Researcher: The surface this nanobody covers is mostly helical, a hydrophobic patch with polar and charged residues alongside. It belongs to Rap1 GTPase-GDP dissociation stimulator 1 from Percomorphaceae.

Target: MENLREALEKLKLASTDSTTDSMETSLDCLLTALAQNNTEASRKMQGMGVLPLLPTLLSPQSSCTPKVANIIAEMAKNEFMRNPCVEAGLIPPLVQLLNSSDQEVLLQTGRALGNICYDSRK

Starting binder: QVQLVESGGGSVQAGGSLRLSCAASGRTSSLSLEAWFRQAPGKERENVAVILVKYNVIYYAESVKGRFTISRDNAKNTVYLQMNSLKPEDTAVYYCAALDKLYLLSEDSNGEFYWGQGTQVTVSS

Co-folded model of the target and the binder:
Amino acid sequence: MENLREALEKLKLASTDSTTDSMETSLDCLLTALAQNNTEASRKMQGMGVLPLLPTLLSPQSSCTPKVANIIAEMAKNEFMRNPCVEAGLIPPLVQLLNSSDQEVLLQTGRALGNICYDSRK
Amino acid sequence: QVQLVESGGGSVQAGGSLRLSCAASGRTSSLSLEAWFRQAPGKERENVAVILVKYNVIYYAESVKGRFTISRDNAKNTVYLQMNSLKPEDTAVYYCAALDKLYLLSEDSNGEFYWGQGTQVTVSS
């Protein structure tokens, strides 16, 4: 959790600085935390205000976009995260990414949209 | 499998209206997201409207907000795009698209986004 806090602070800095070096490292740390304990990491990321930052990081031109989409897909495995992802404005940029020619972008975008939109009630 | 078929395209003068339809057939009860895209000559395809069934939420691109309306007729499994106050800039091939919510958490199977074949809209000045 201390490593997660540090990665989130660096992500906030990188998103305003537009550097990809520190952004990629921070995103890898988030993915690692989600792999270790998805529910706990998701709650921490939500509580630290990560979701509002993510729409701007889903640029078609960014090499980090597949990792951002992957993080969203992993968080959205949790039911409690799905509505917050919609409220954060993630749907429009994710839908636009369906135009990508990058296979990893397409894979992770499809996972993200599918998990956000999943409705077990049916 | 889901199949999407667009209709309602055509030519119209600026200021006019058109209504596009996207009829879905197949396993349509699992569709959770439906969208309209357009591709103008020489430009990348862009999203113009999205409707989310689960959340009962609609999004529009800024360039069409207030002029276009997306809606759904569940009984007909059809999504509509009502396009009012059309401008020459709206000239494009319009595509409908839909997401199937069938697989949650599957690592390698969740890329199924269905596309229609497109319908031409031409707005003359």

Modeller: Every structure and binding effect here is computed, not measured. Numbering is sequential along each chain, not by an antibody scheme. Each design changes the baseline, the best binder so far.

Researcher: Would p.Leu33Phe in CDR1 with p.Leu104Phe in CDR3 disrupt binding?

Modeller: Yes, predicted binding is badly disrupted. Residue 33 leaves target Cys117 for Gly110 and Leu113, while residue 104 adds target Gly114 and Asn115 to its Tyr118 contact. The binder shifts, perhaps to accommodate the rings, and its framework Phe37 loses target Val95 and Asn99.

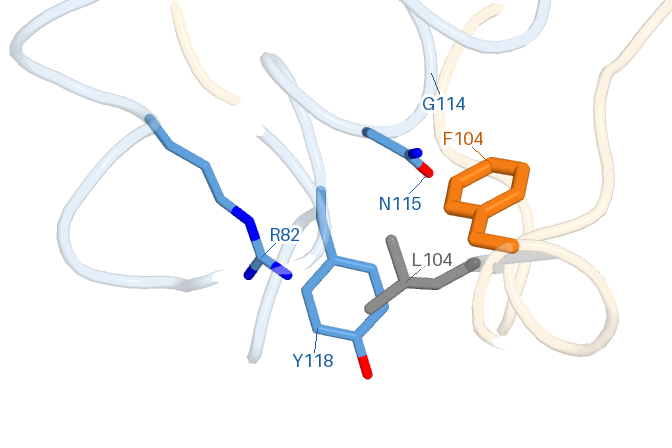
The p.Leu104Phe change, old side chain gray and new orange, with target Gly114, Asn115 and Tyr118 in blue. These views use one predicted model apiece and draw its polar contacts as dashes; the discussion ignores those that don't recur across predictions.

Researcher: Might p.Leu52Tyr in CDR2 with p.Ser106Gly in CDR3 bind more poorly?

Modeller: Yes, poorer binding is expected. Tyr52 keeps target Ile91 and adds Val86 and Cys117, but binder Lys54 loses its salt bridge to target Glu79, and binder Tyr55 its hydrogen bond to target Ile116. The ring may displace its neighbours. Binder residue 106 stays peripheral.

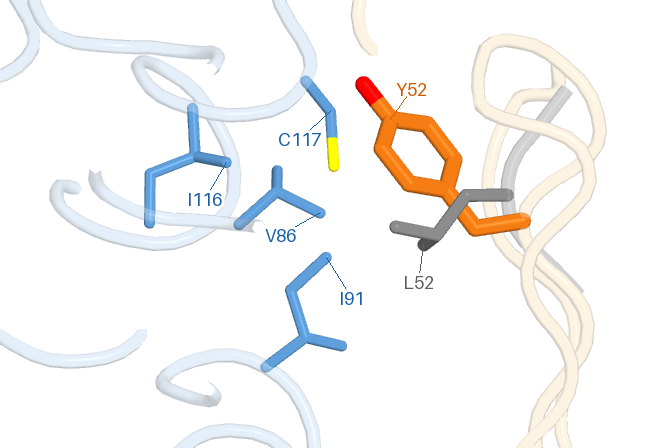
The p.Leu52Tyr change with target Val86, Ile91 and Cys117.

Researcher: Does p.Tyr55Glu in CDR2 with p.Leu104Val reduce affinity?

Modeller: Yes, modelled affinity decreases. Tyr55 lies against target Asn83, Val86 and Ile116, whereas glutamate meets target Cys117 and Lys122 in a shifted pose. A charged group probably suits the ring's site poorly, though Val104 also loses target Tyr118.

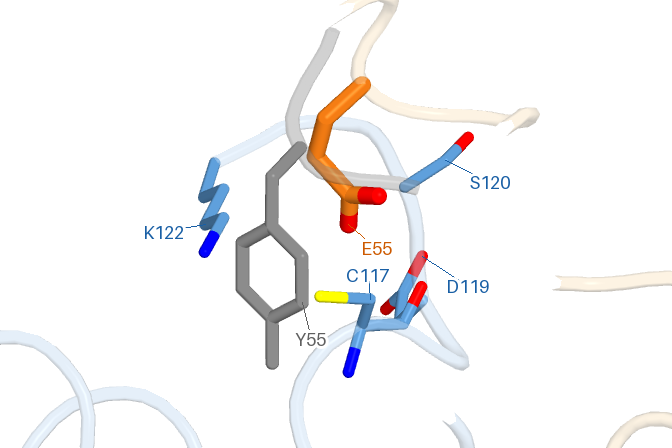
The p.Tyr55Glu change with target Cys117 and Lys122, the old binder overlaid on the new pose.

Researcher: Tell me whether p.Asn56Gly in CDR2 with p.Leu105Ala in CDR3 gains or loses affinity.

Modeller: It gains predicted affinity, and both changes enter the baseline. Residue 105's backbone hydrogen bond moves from target Asn115 to Tyr118; residue 56 has no lasting contact either way. Smaller side chains may let the loops settle, but neither change can be credited alone.

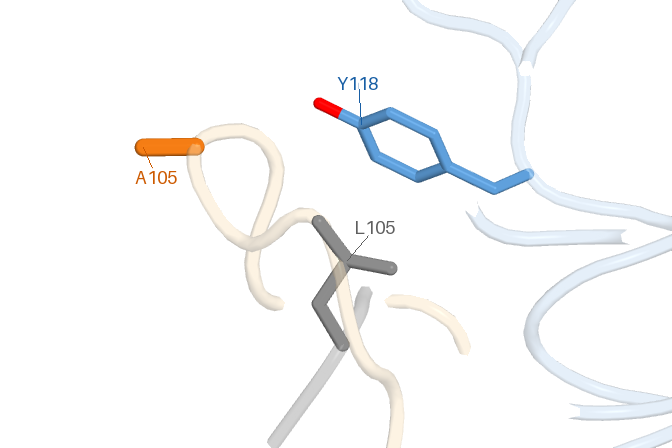
The p.Leu105Ala change with target Tyr118, the old binder overlaid on the new pose.

Researcher: True or false: relative to this baseline, p.Leu33Gly with p.Tyr55Met would favor binding.

Modeller: False; it is predicted to disfavor binding strongly, and the binder cannot be placed reliably. Removing the leucine against target Cys117 and the ring against target Arg82, Asn83, Val86 and Ile116 plausibly costs too much packing.

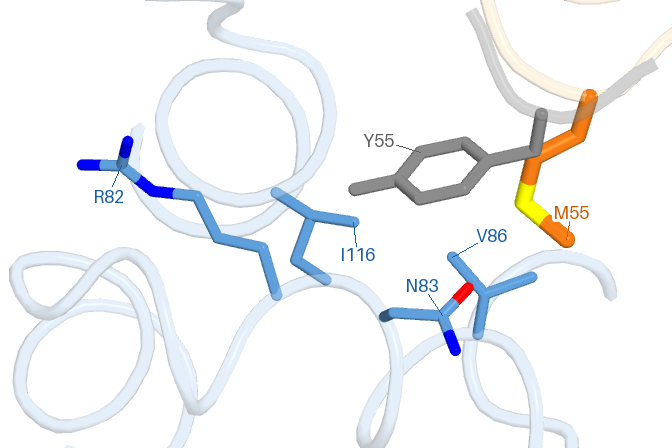
The p.Tyr55Met change overlaid on the earlier pose, with target Arg82, Asn83, Val86 and Ile116.

Researcher: Evaluate the effect of p.Glu107Trp with p.Asp108Asn, both in CDR3.

Modeller: Computed affinity decreases sharply. In the baseline, Glu107 only grazes the target, while Asp108 forms a salt bridge with target Arg111 and a hydrogen bond with Asn115. The variant has no dependable pose, so contacts cannot identify the cause.

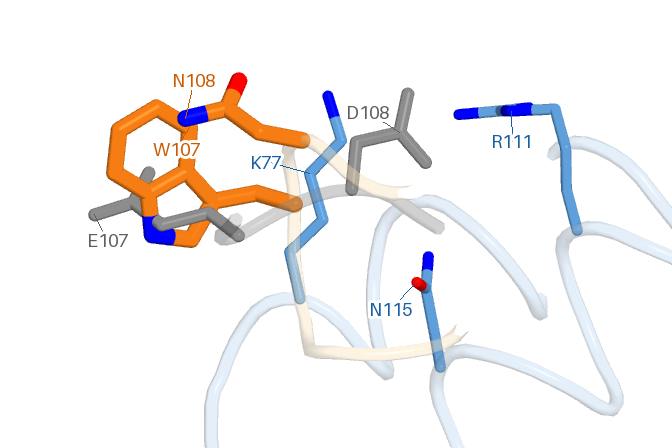
The p.Glu107Trp and p.Asp108Asn changes overlaid on the earlier pose, with target Lys77, Arg111 and Asn115.

Researcher: Would p.Leu52Ile with p.Tyr55Phe disrupt binding?

Modeller: No, predicted binding looks undisturbed, and the baseline stays. Ile52 still meets target Ile91, and Phe55 keeps the ring's packing without the hydrogen bond to target Ile116. New contacts from binder Lys101 to target Gly114 and Asn115 may compensate.

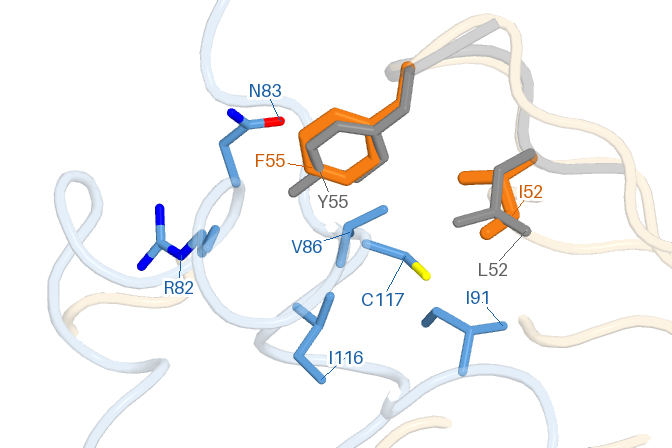
The p.Leu52Ile and p.Tyr55Phe changes with target Val86, Ile91 and Ile116.

Researcher: Might p.Leu33Phe with p.Leu52Met bind more poorly?

Modeller: Yes, much poorer binding is expected. Phe33 keeps target Cys117 and adds Val95, but Met52 leaves target Ile91 for Cys117. The pose moves, and binder Lys54 and Tyr55 lose their hydrogen bonds to the target backbone, possibly through crowding around that cysteine.

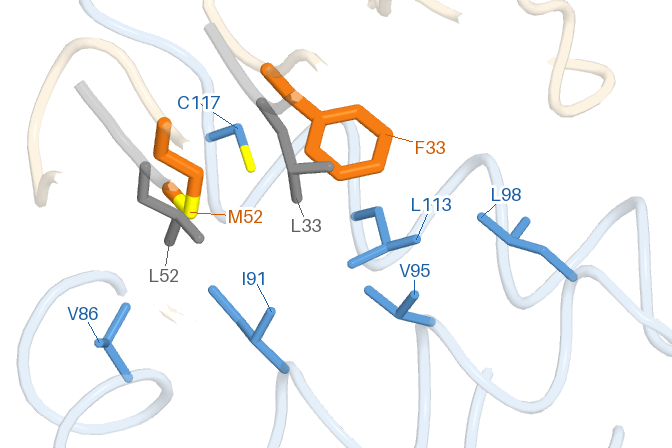
The p.Leu33Phe and p.Leu52Met changes with target Ile91, Val95 and Cys117.

Researcher: Does p.Leu99Phe with p.Leu104Phe, both in CDR3, reduce affinity?

Modeller: Yes, affinity is predicted to decrease. Binder Leu99 rests on target Leu113, Gly114 and Cys117; phenylalanine instead meets target Gly110 and Arg111 as the binder shifts, suggesting a poor fit. Residue 104 goes from brushing target Tyr118 to having no stable partner.

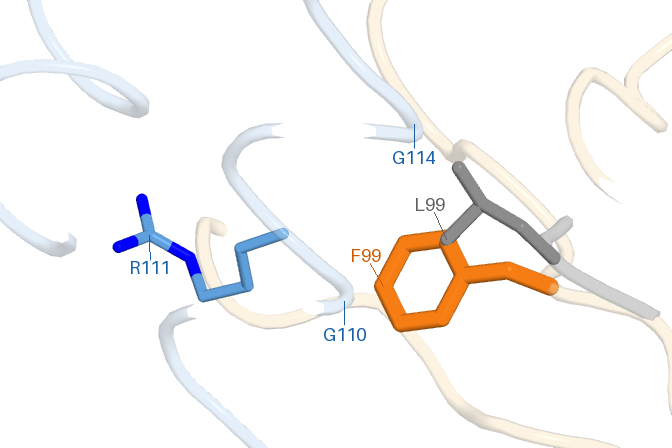
The p.Leu99Phe change with target Gly110 and Arg111, the old binder overlaid on the new pose.

Researcher: Tell me whether p.Leu52Trp with p.Tyr59Val, both in CDR2, gains or loses affinity.

Modeller: It loses a great deal of modelled affinity. Trp52 trades target Ile91 for Leu113 and Cys117, while Val59 gives up target Ile91 and Pro92 and merely skims Val95. Both thus release the same hydrophobic spot, which may explain why the binder moves.

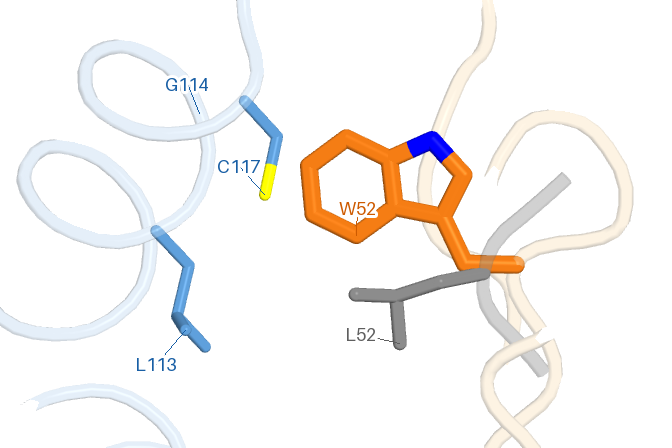
The p.Leu52Trp change with target Leu113 and Cys117, the old binder overlaid on the new pose.

Researcher: True or false: p.Leu99Met with p.Ser109Tyr, both in CDR3, would favor binding.

Modeller: False; the prediction disfavors binding. Met99 leaves leucine's site for target Gly110. Tyr109 leans on target Arg111, losing serine's contact with target Gly114 and its backbone hydrogen bond to Asn115. Either longer side chain could drive the accompanying shift in pose.

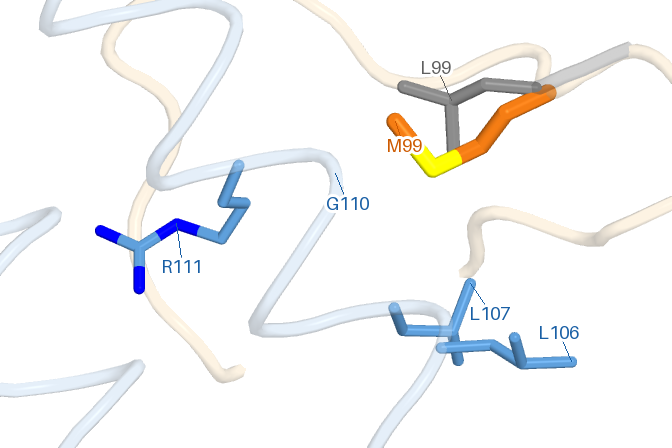
The p.Leu99Met change with target Gly110 and Arg111, the old binder overlaid on the new pose.

Researcher: Evaluate the effect of p.Glu107Ser with p.Asp108Leu.

Modeller: There is no discernible effect on computed affinity, so the baseline stands. Ser107 only brushes target Arg111, and Leu108 target Leu107. Asp108's salt bridge and hydrogen bond therefore seem dispensable, and their loss alone is unlikely to explain the earlier tryptophan and asparagine result.

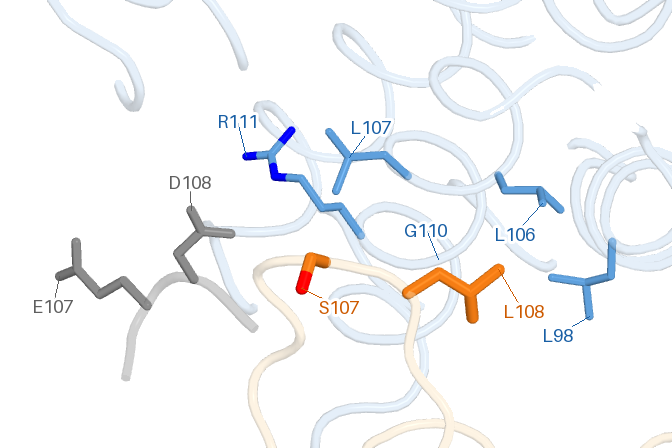
The p.Glu107Ser and p.Asp108Leu changes with target Leu107 and Arg111, the old binder overlaid on the new pose.

Researcher: Would p.Tyr55Asn with p.Leu99Met disrupt binding?

Modeller: Yes, severe disruption is predicted. Asn55 loses the ring's packing and hydrogen bond, scarcely reaching target Cys117 and Ser120, and Met99 again moves to target Gly110. The binder repositions, plausibly because two anchors are disturbed together.

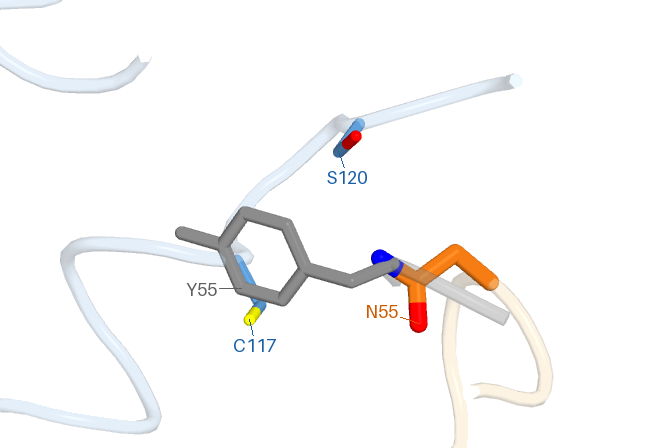
The p.Tyr55Asn change with target Cys117 and Ser120, the old binder overlaid on the new pose.

Researcher: Might p.Leu52Ile with the CDR3 change p.Lys101Arg bind more poorly?

Modeller: No; it is expected to bind better, and both changes join the baseline. Ile52 keeps target Ile91 and adds Cys117. Where lysine makes only glancing contacts, Arg101 hydrogen-bonds to the backbone of target Asp119. Together these may outweigh the lost salt bridge between binder Lys54 and target Glu79.

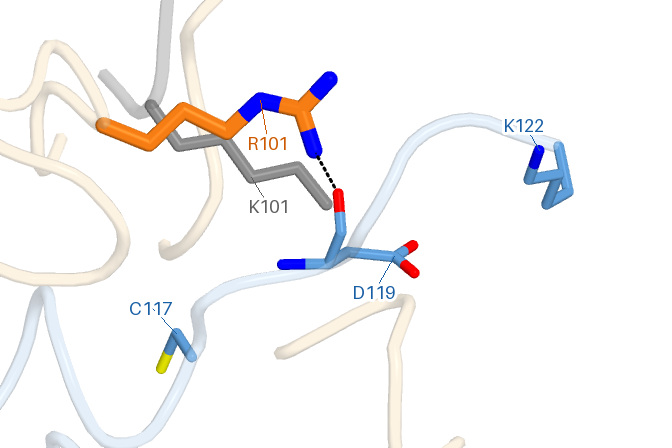
The p.Lys101Arg change with target Cys117, Asp119 and Lys122.

Researcher: Does p.Ser32Thr in CDR1 with p.Gly111Asn in CDR3 reduce affinity?

Modeller: Yes, modelled affinity decreases. Residue 32 still only grazes target Cys117. Asn111 turns glycine's light touch on target Gly110 into packing and a hydrogen bond, but binder Tyr103 loses target Tyr118, and binder Glu107 its salt bridge to target Arg82. Replacing glycine may reshape the loop.

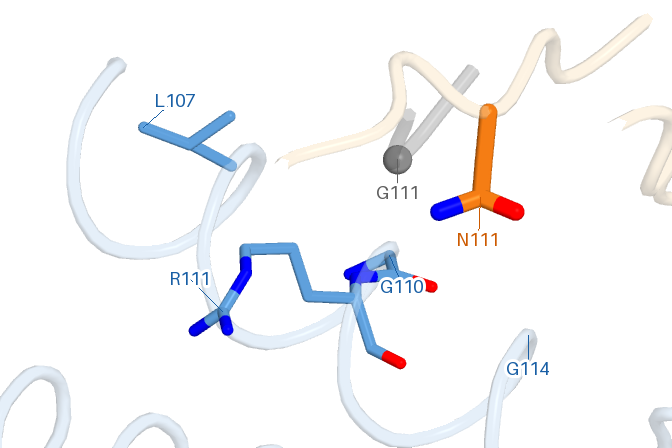
The p.Gly111Asn change with target Gly110, Arg111 and Gly114.

Researcher: Tell me whether p.Tyr55Phe with p.Gly111Asn gains or loses affinity.

Modeller: It loses predicted affinity. Phe55 retains the packing but cannot hydrogen-bond to target Ile116, and binder Asn111 hardly engages the target. The same Tyr103 and Glu107 interactions vanish again, which casts suspicion on the asparagine without isolating it.

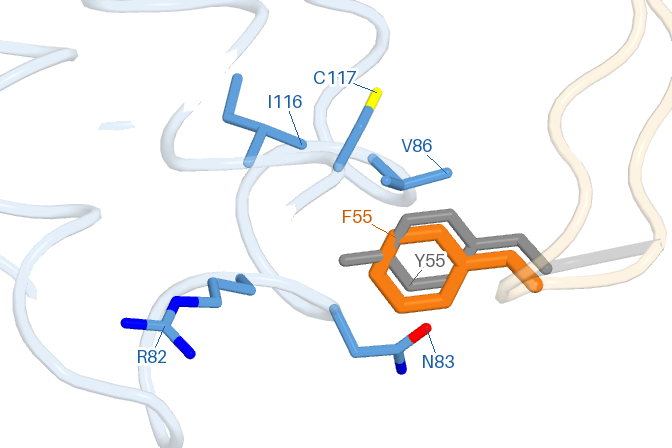
The p.Tyr55Phe change with target Arg82, Asn83, Val86 and Ile116.

Researcher: Which design is best overall?

Modeller: The one carrying p.Leu52Ile, p.Asn56Gly, p.Lys101Arg and p.Leu105Ala. It is predicted to bind far better than the start, with a confidently modelled interface.

Final binder: QVQLVESGGGSVQAGGSLRLSCAASGRTSSLSLEAWFRQAPGKERENVAVIIVKYGVIYYAESVKGRFTISRDNAKNTVYLQMNSLKPEDTAVYYCAALDRLYLASEDSNGEFYWGQGTQVTVSS

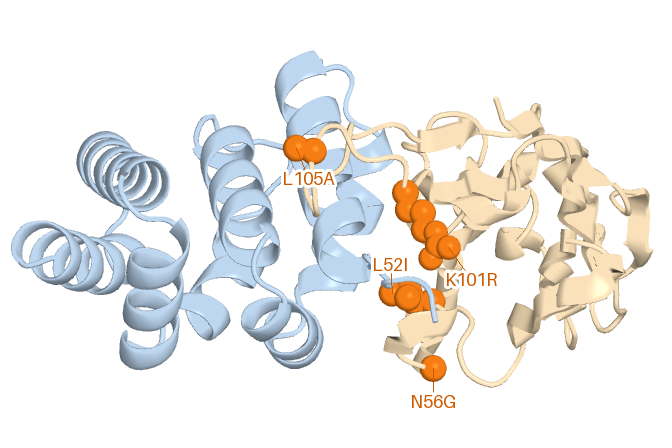
The final complex, target pale blue and binder pale orange, with side chains that differ from the start as orange spheres.

Researcher: What does this target want from a binder?

Modeller: The predictions favor medium, branched hydrophobic side chains at the centre: binder Leu33, Ile52 and Leu99 cover target Ile91, Val95, Leu113 and Cys117. They favor an aromatic ring at binder position 55, against target Val86 and Ile116, and keeping binder Tyr59 over target Ile91 and Pro92. The binder's framework Phe37, Arg45 and Asn47, never varied, hold the target helix bearing Val95, Gln96 and Asn99.

At the edge, the favored design hydrogen-bonds through Lys54, Tyr55 and Arg101 to the target backbone from Ile116 to Asp119. It has small residues at binder positions 56, 105 and 111, while individual salt bridges seem negotiable.

Because the changes come in pairs, these preferences are inferences. Still, the predictions argue against aromatic bulk at binder positions 33, 52 and 99, methionine at 52 or 99, and removing the ring at 55. New contacts tend not to help when they move the binder off its existing ones.